# Side-chain changes in a minibinder against Leptopilina venom allergen 3-like

The target was the venom allergen 3-like protein of Leptopilina, or possibly one domain of it.

Target sequence: MFSSKIVCSFSLIFTINEVFTQESCFNRELPAPSCITEKNGLSPGEKESILVKHNKLRKCLASGAEGTGSNNYGQPAAAYMPDLEWDEKLAKLAQKWADTCNYGHDRCLFGNAMGQNLGFISHSDESQLNYPSIVQGWYDEVKIFDGSQVENVMNFGGSAHYTQMISANTTKIGCGAIRYKSDGMTRIQLTCNYSPFVNMMGNGLYKKGTINQQMPSSGNPYHCE

Starting binder sequence: MSVKEAIKYLMSQAMIWAEDVENPLEDLKFILTELGKVLEENFEGASLEVELEGNKLSINVKLVEEMPEELKKLFKFFEEQFYKELKKRSE

Modelled complex:
Amino acid sequence: MFSSKIVCSFSLIFTINEVFTQESCFNRELPAPSCITEKNGLSPGEKESILVKHNKLRKCLASGAEGTGSNNYGQPAAAYMPDLEWDEKLAKLAQKWADTCNYGHDRCLFGNAMGQNLGFISHSDESQLNYPSIVQGWYDEVKIFDGSQVENVMNFGGSAHYTQMISANTTKIGCGAIRYKSDGMTRIQLTCNYSPFVNMMGNGLYKKGTINQQMPSSGNPYHCE
Amino acid sequence: MSVKEAIKYLMSQAMIWAEDVENPLEDLKFILTELGKVLEENFEGASLEVELEGNKLSINVKLVEEMPEELKKLFKFFEEQFYKELKKRSE
């Protein structure tokens, strides 16, 4: 028999999971979209470009090459940073949420232990719109991240998109997207779901690697792209 | 999931969602209410009360001596950081 403390912990998880299963989240009724989209979804090439961009940045960060950070020092190398794999169940959930035009986080994250990143670009010249640029924008939060925290993160400090992207224990990604016109601009909006969710206060992002290069921020430090 | 892990999970979600002004404050109230349930069910006399009045979200955290010192420090840190994020939303 579990103690009352253990039973409470299991009750919380059980209650959340019962309400927000992946199946119930797929079948849920969502409010009508708050915008009129001209395109919903990602092509196979767009999915590939998003995945490749994530994995390129993860490899670059893990190599120790990232010289930017909040305290004038770059980021430590990682001992282990596997490639993410695309997951169509995560992608379908992300697309269903994106179709609402809602730019907030999806409550279904709780029951499925998922992380979520949201981003957009608006431009009058449609040739400037691409999903890898949104992914780069999430990663660029590294510039305000204190890399001394990598093994025990206590303060996200506005870098939670970055820390989600470079969490070594996250293994899967799936994204959805919409495109619509507003005020003479075209907007693309990207919603990416990640699993498992590991972006927690007091958790590590990755274990430091044996190559431990610290580069001052003075001059022009290398920044992964 | 242990009690400590459930607390960290809910605190982290509250912080992450607070950074995104597109989520209505009712989503933060939902997360904080769940955090309060975990706290109150596991530590007699402790509480986290959440109040949403118009566009103002507030929390009142009461800790008890019986709580592990690590958890008390975590709640004090969370409360300070969470209000910093809320202040950004109102600017």

Every structure and every effect on binding described here was predicted by computer, and none was measured.

## N23Y

The predicted effect of N23Y was negative. Asn23, in a binder loop, had rested against target Gly104 and His105 and hydrogen-bonded to both the side chain and backbone of His105. Tyrosine kept the packing and side-chain bond with His105 but lost the backbone bond and Gly104, while binder Trp17 lost target Asp106. The ring was probably too bulky to sit as asparagine had.

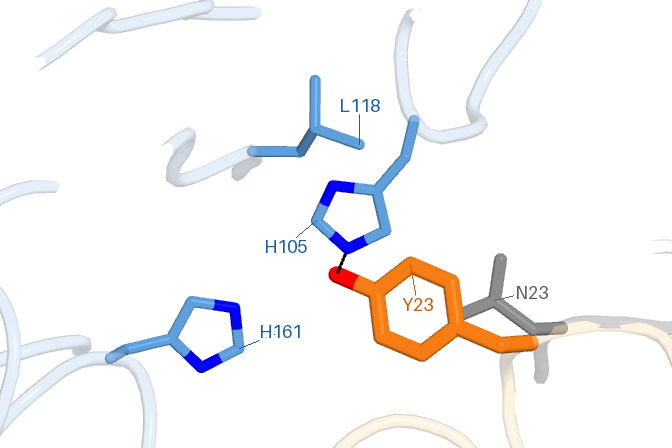
N23Y near target His105, Leu118 and His161, with the old binder laid onto the new pose, the old side chain gray, the new one orange and target residues blue. In every panel, a dashed line is a polar contact in that particular model; the text counts only contacts that most of the models share.

## I31K

I31K had a strongly negative predicted effect. In the parent, Ile31 on the binder's second helix lay against target Phe110. The candidate could not be placed reliably on the target, so its contacts were unknown. A charged lysine was presumably a poor substitute for a branched hydrocarbon beside this aromatic ring.

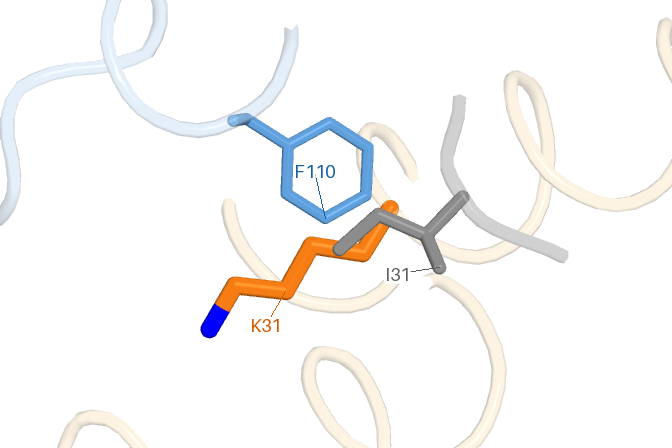
I31K beside target Phe110.

## E22L

For E22L, the predicted effect was also strongly negative. Glu22 of the binder loop had leaned on target Tyr103, but leucine left the binding arrangement too uncertain to interpret. The loop may have needed a polar residue here, although the contacts did not establish why.

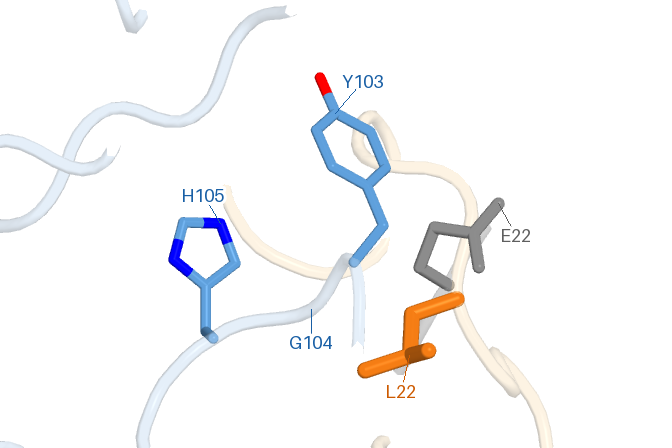
E22L with target Tyr103, Gly104 and His105.

## M1I

Changing the binder's first residue, M1I, was essentially neutral in the prediction. Methionine and isoleucine both lay against target Ile13, suggesting that either hydrophobic shape could serve. The parent kept Met1.

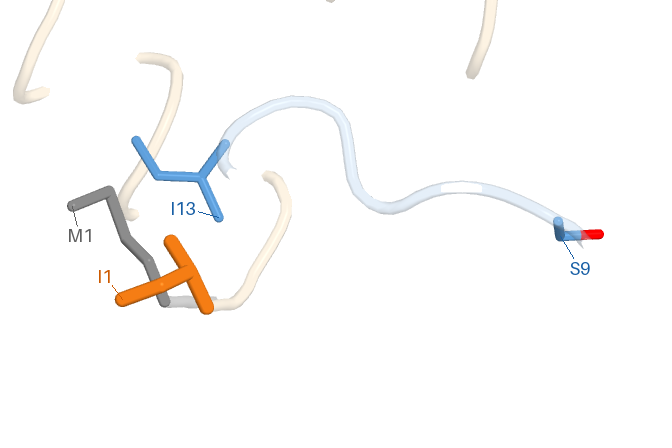
M1I near target Ser9 and Ile13.

## W17V

A large negative effect was predicted for W17V. From the binder's first helix, Trp17 had spread across target His105, Asp106, Arg107, Leu109 and Phe110, whereas valine only grazed His105. Binder Asp20 also lost its packing against that histidine, and binder Asn23 its bond to the histidine's backbone. The broad indole ring apparently both covered this surface and supported neighbouring contacts, which a small hydrophobic group could not do.

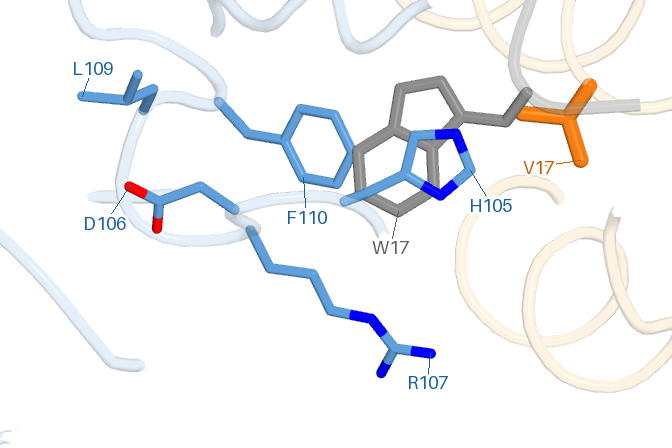
W17V with target His105, Asp106, Arg107, Leu109 and Phe110.

## E26Y

E26Y came out negative in the prediction. Glu26, on the binder's second helix, had only brushed target Arg107, and tyrosine made fuller contact with it. Closer packing therefore did not ensure a better candidate. One possible reason was the removal of a negative charge near the arginine.

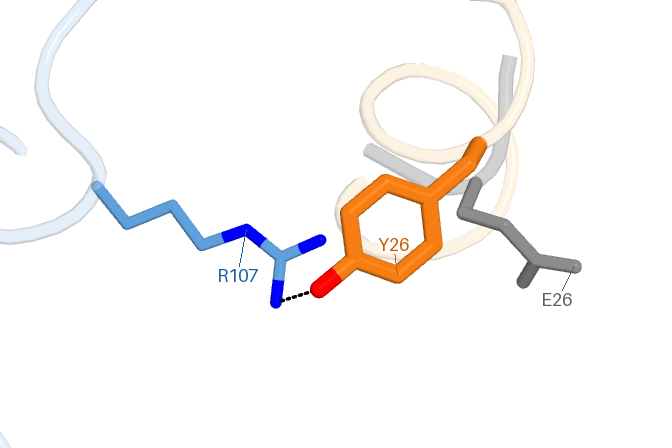
E26Y beside target Arg107.

## L74P

The L74P candidate showed a negative predicted effect. Leu74, on the binder's third helix, had lightly touched target Met154 and Met201, while proline settled against Met154 alone. Proline lacks the amide hydrogen used in helical hydrogen bonds, so strain in the helix may have outweighed the closer contact.

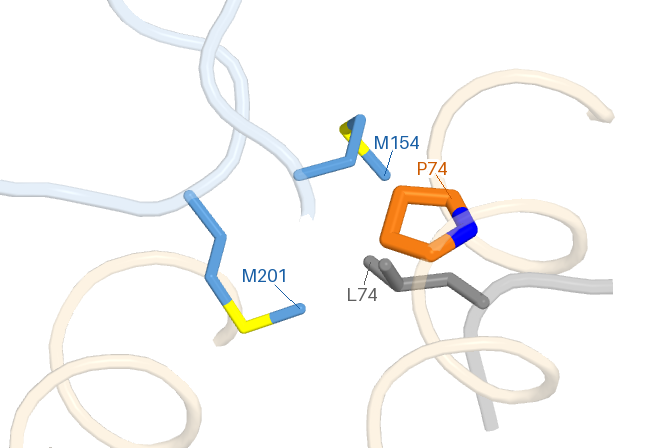
L74P with target Met154 and Met201.

## V21E

V21E had a positive predicted effect. Val21, in the binder loop, had made no lasting contact with the target. Glutamate lay against target Gly104 and hydrogen-bonded to the backbone of His105, and binder Asp20 gained a bond to the His105 side chain. The longer, polar residue seemed better suited to the exposed backbone of this target loop.

In exchange, binder Asn23 gave up its bonds to His105 and binder Glu22 its packing on target Tyr103, so neither interaction was indispensable. This candidate became the parent.

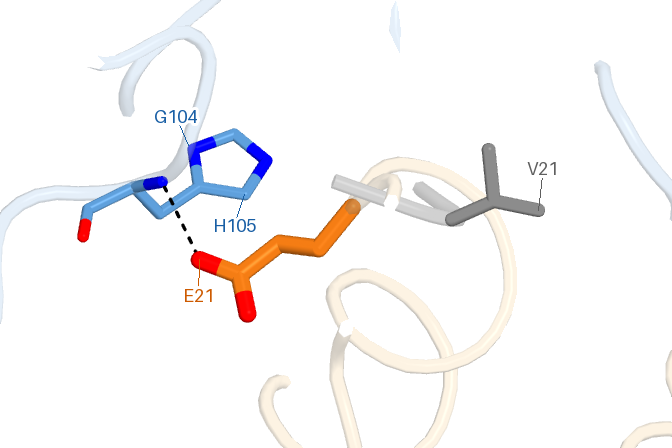
V21E with target Gly104 and His105.

## S2T

Added to V21E, S2T was positive in its predicted effect. Ser2, near the binder's amino terminus, had no stable partner, and threonine merely skimmed target Cys8 and Ser9. However, the binder shifted on the target. Binder Met11 met target Met201, binder Gln13 hydrogen-bonded to the backbone of target Asn199, and binder Glu22 returned to target Tyr103. Bonds from binder Lys8 to target Asn203 and from binder Tyr9 to the backbone of target Leu109 disappeared.

The gain probably came from this repositioning, though the contacts did not show how an extra methyl group produced it. S2T/V21E was carried forward as the parent.

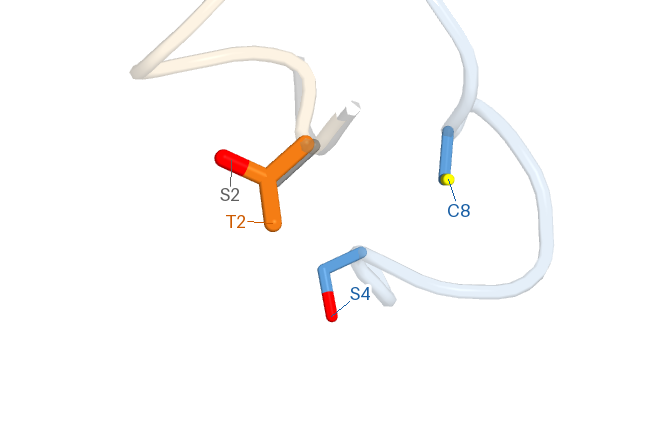
S2T near target Ser4 and Cys8, with the old binder laid onto the new pose.

## K37E

The prediction for K37E was strongly negative. Neither lysine nor glutamate at this position on the binder's second helix kept in contact with the target. Elsewhere, binder Gln13 lost its bond to target Asn199, binder Glu21 its packing on target Gly104, and binder Lys8 its packing on target Met200. Other contacts formed, including a bond from Lys8 to target Asn203. The charge reversal may have acted indirectly, but the contacts left the size of the loss unexplained.

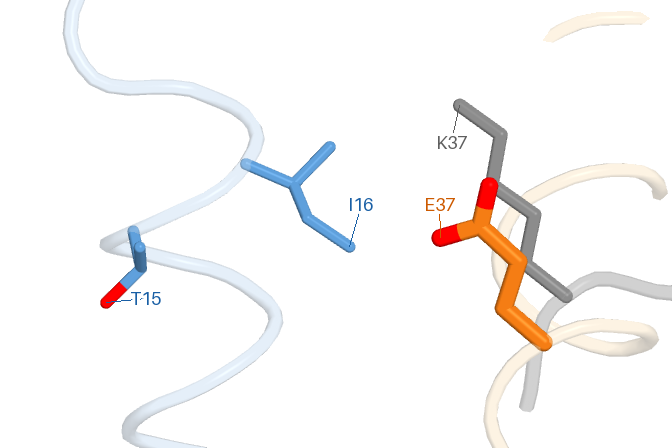
K37E near target Thr15 and Ile16.

## E5I

With E5I, the predicted effect was negative. Glu5, on the binder's first helix, had just reached target Met200, and isoleucine found no steady partner. Binder Gln13 and Ile16 traded contacts with target Asn199 for packing on Phe197, and binder Met11 left target Met201. The change thus added no hydrophobic contact of its own and appeared to unsettle the helix's fit.

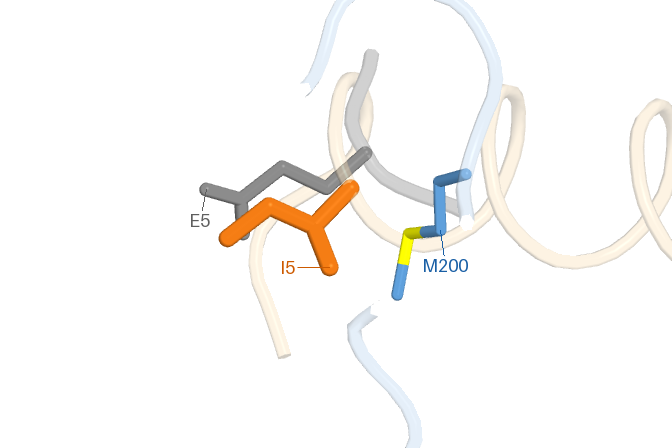
E5I near target Met200.

## D20E

Although it preserved the charge, D20E had a negative predicted effect. Asp20, on the binder's first helix, had hydrogen-bonded to target His105 and His161 while packing against His105. Glutamate kept the bond to His105 but only packed against His161. Binder Lys8, Met11 and Gln13 also lost contacts with target Met200, Met201 and Asn199, respectively. The extra methylene probably put the carboxylate out of position to bridge the histidines.

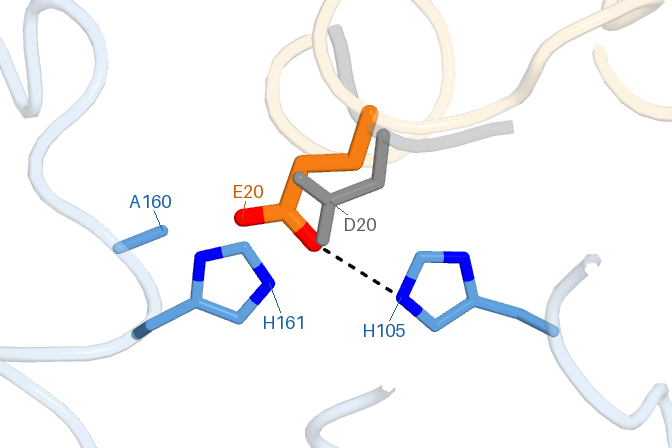
D20E with target His105, Ala160 and His161.

## Y9F

Y9F likewise proved negative in the prediction. Tyr9, on the binder's first helix, had nestled among target Phe10, Phe110, Phe197 and Met200. Phenylalanine retained all but Phe10, and the bond from binder Gln13 to target Asn199 was lost. The hydroxyl had no steady hydrogen bond to the target in this parent, so it may instead have helped to position the ring.

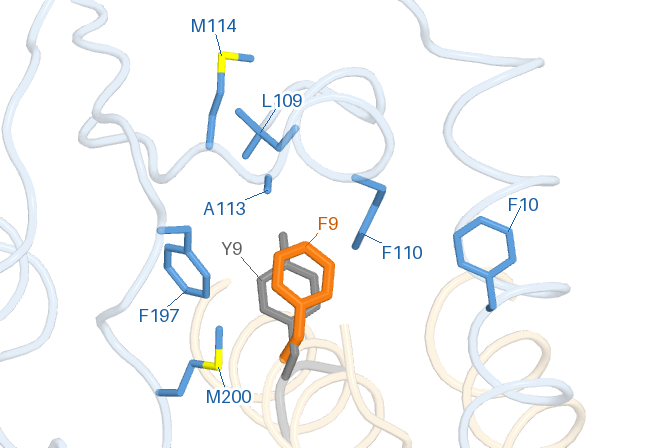
Y9F among target Phe10, Leu109, Phe110, Ala113, Met114, Phe197 and Met200.

## D27S

The predicted effect of D27S was large and negative. Asp27, on the binder's second helix, had formed a salt bridge with target Arg107, which the short, uncharged serine scarcely reached. Binder Gln13 and Ile16 also lost contacts with target Asn199, as did binder Met11 with target Met201. The ion pair had probably helped to hold the whole binder in place.

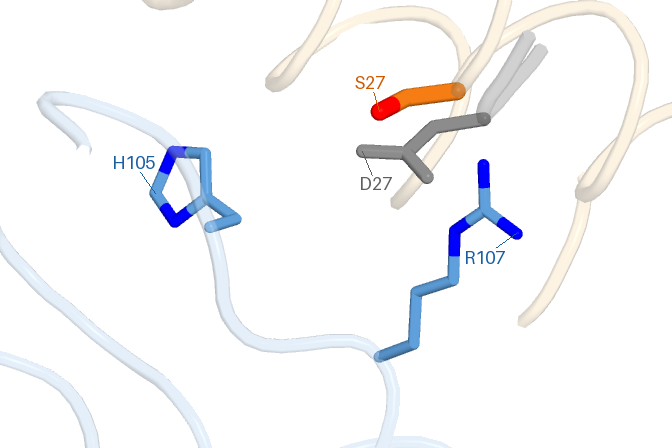
D27S with target His105 and Arg107.

## K8V

K8V produced a strongly negative predicted effect. Lys8, on the binder's first helix, had lain against target Met200, and valine touched both Met200 and Met201. Yet the binder moved, breaking the bond from its Gln13 to target Asn199 and a backbone-to-backbone bond between its Glu22 and target Tyr103. Valine is short, branched and less suited to helices than lysine, and may have gained local packing at the expense of the wider fit.

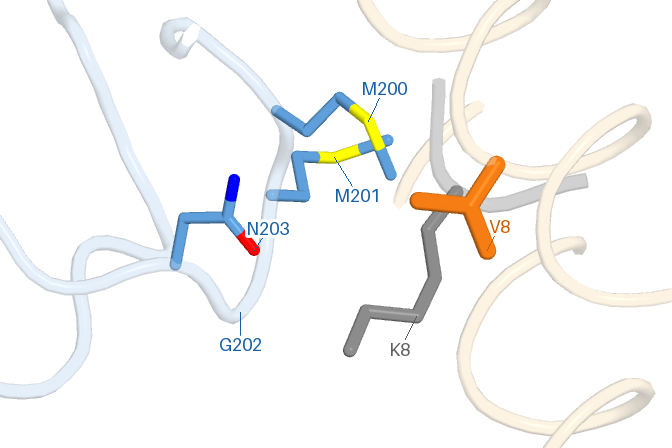
K8V with target Met200, Met201, Gly202 and Asn203.

## The resulting design

The best design was S2T/V21E. Its predicted effect relative to the starting binder was strongly positive, and its interface was modelled with confidence.

Final binder sequence: MTVKEAIKYLMSQAMIWAEDEENPLEDLKFILTELGKVLEENFEGASLEVELEGNKLSINVKLVEEMPEELKKLFKFFEEQFYKELKKRSE

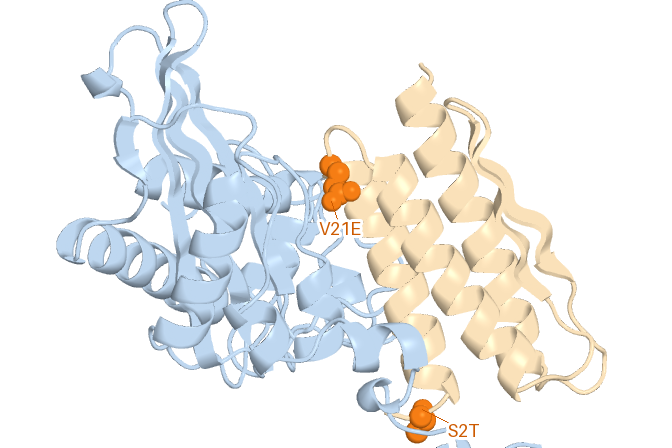
The whole final complex, with the target pale blue, the binder pale orange and the side chains that differ from the start as orange spheres.

## What the predictions favored against this target

The predictions favored large aromatic and hydrophobic side chains around target Phe110. Binder Trp17 covered the surface from His105 to Phe110, Tyr9 reached from Phe110 to Phe10, Phe197 and Met200, and Ile31 supplied nonpolar packing. Binder Leu10 and Phe30 also lay against Phe110, though they were not varied.

Acidic binder residues suited the target's histidines and arginine: the short Asp20 between His105 and His161, Glu21 at the Gly104–His105 backbone, and Asp27 opposite Arg107. Glu22 beside Tyr103 and Glu26 near Arg107 were preferred to the less polar replacements tried.

Along target Asn199 to Met201, the favored arrangement had packing from binder Lys8, Met11 and Ile16, with Ser12 and Gln13 bonding to the target backbone. The Gln13 bond appeared with Thr2 and was lost in every later candidate, all of them negative, making it a sign of the preferred fit without proving it the cause.

In the binder, the predictions argued against shrinking Trp17, charging position 31, removing the charge of Asp27, lengthening Asp20, enlarging Asn23 and dropping the hydroxyl of Tyr9. They also disfavored isoleucine at 5, valine at 8, glutamate at 37 and proline at 74. Extra local packing was not worth disturbing the polar contacts that appeared to position the binder.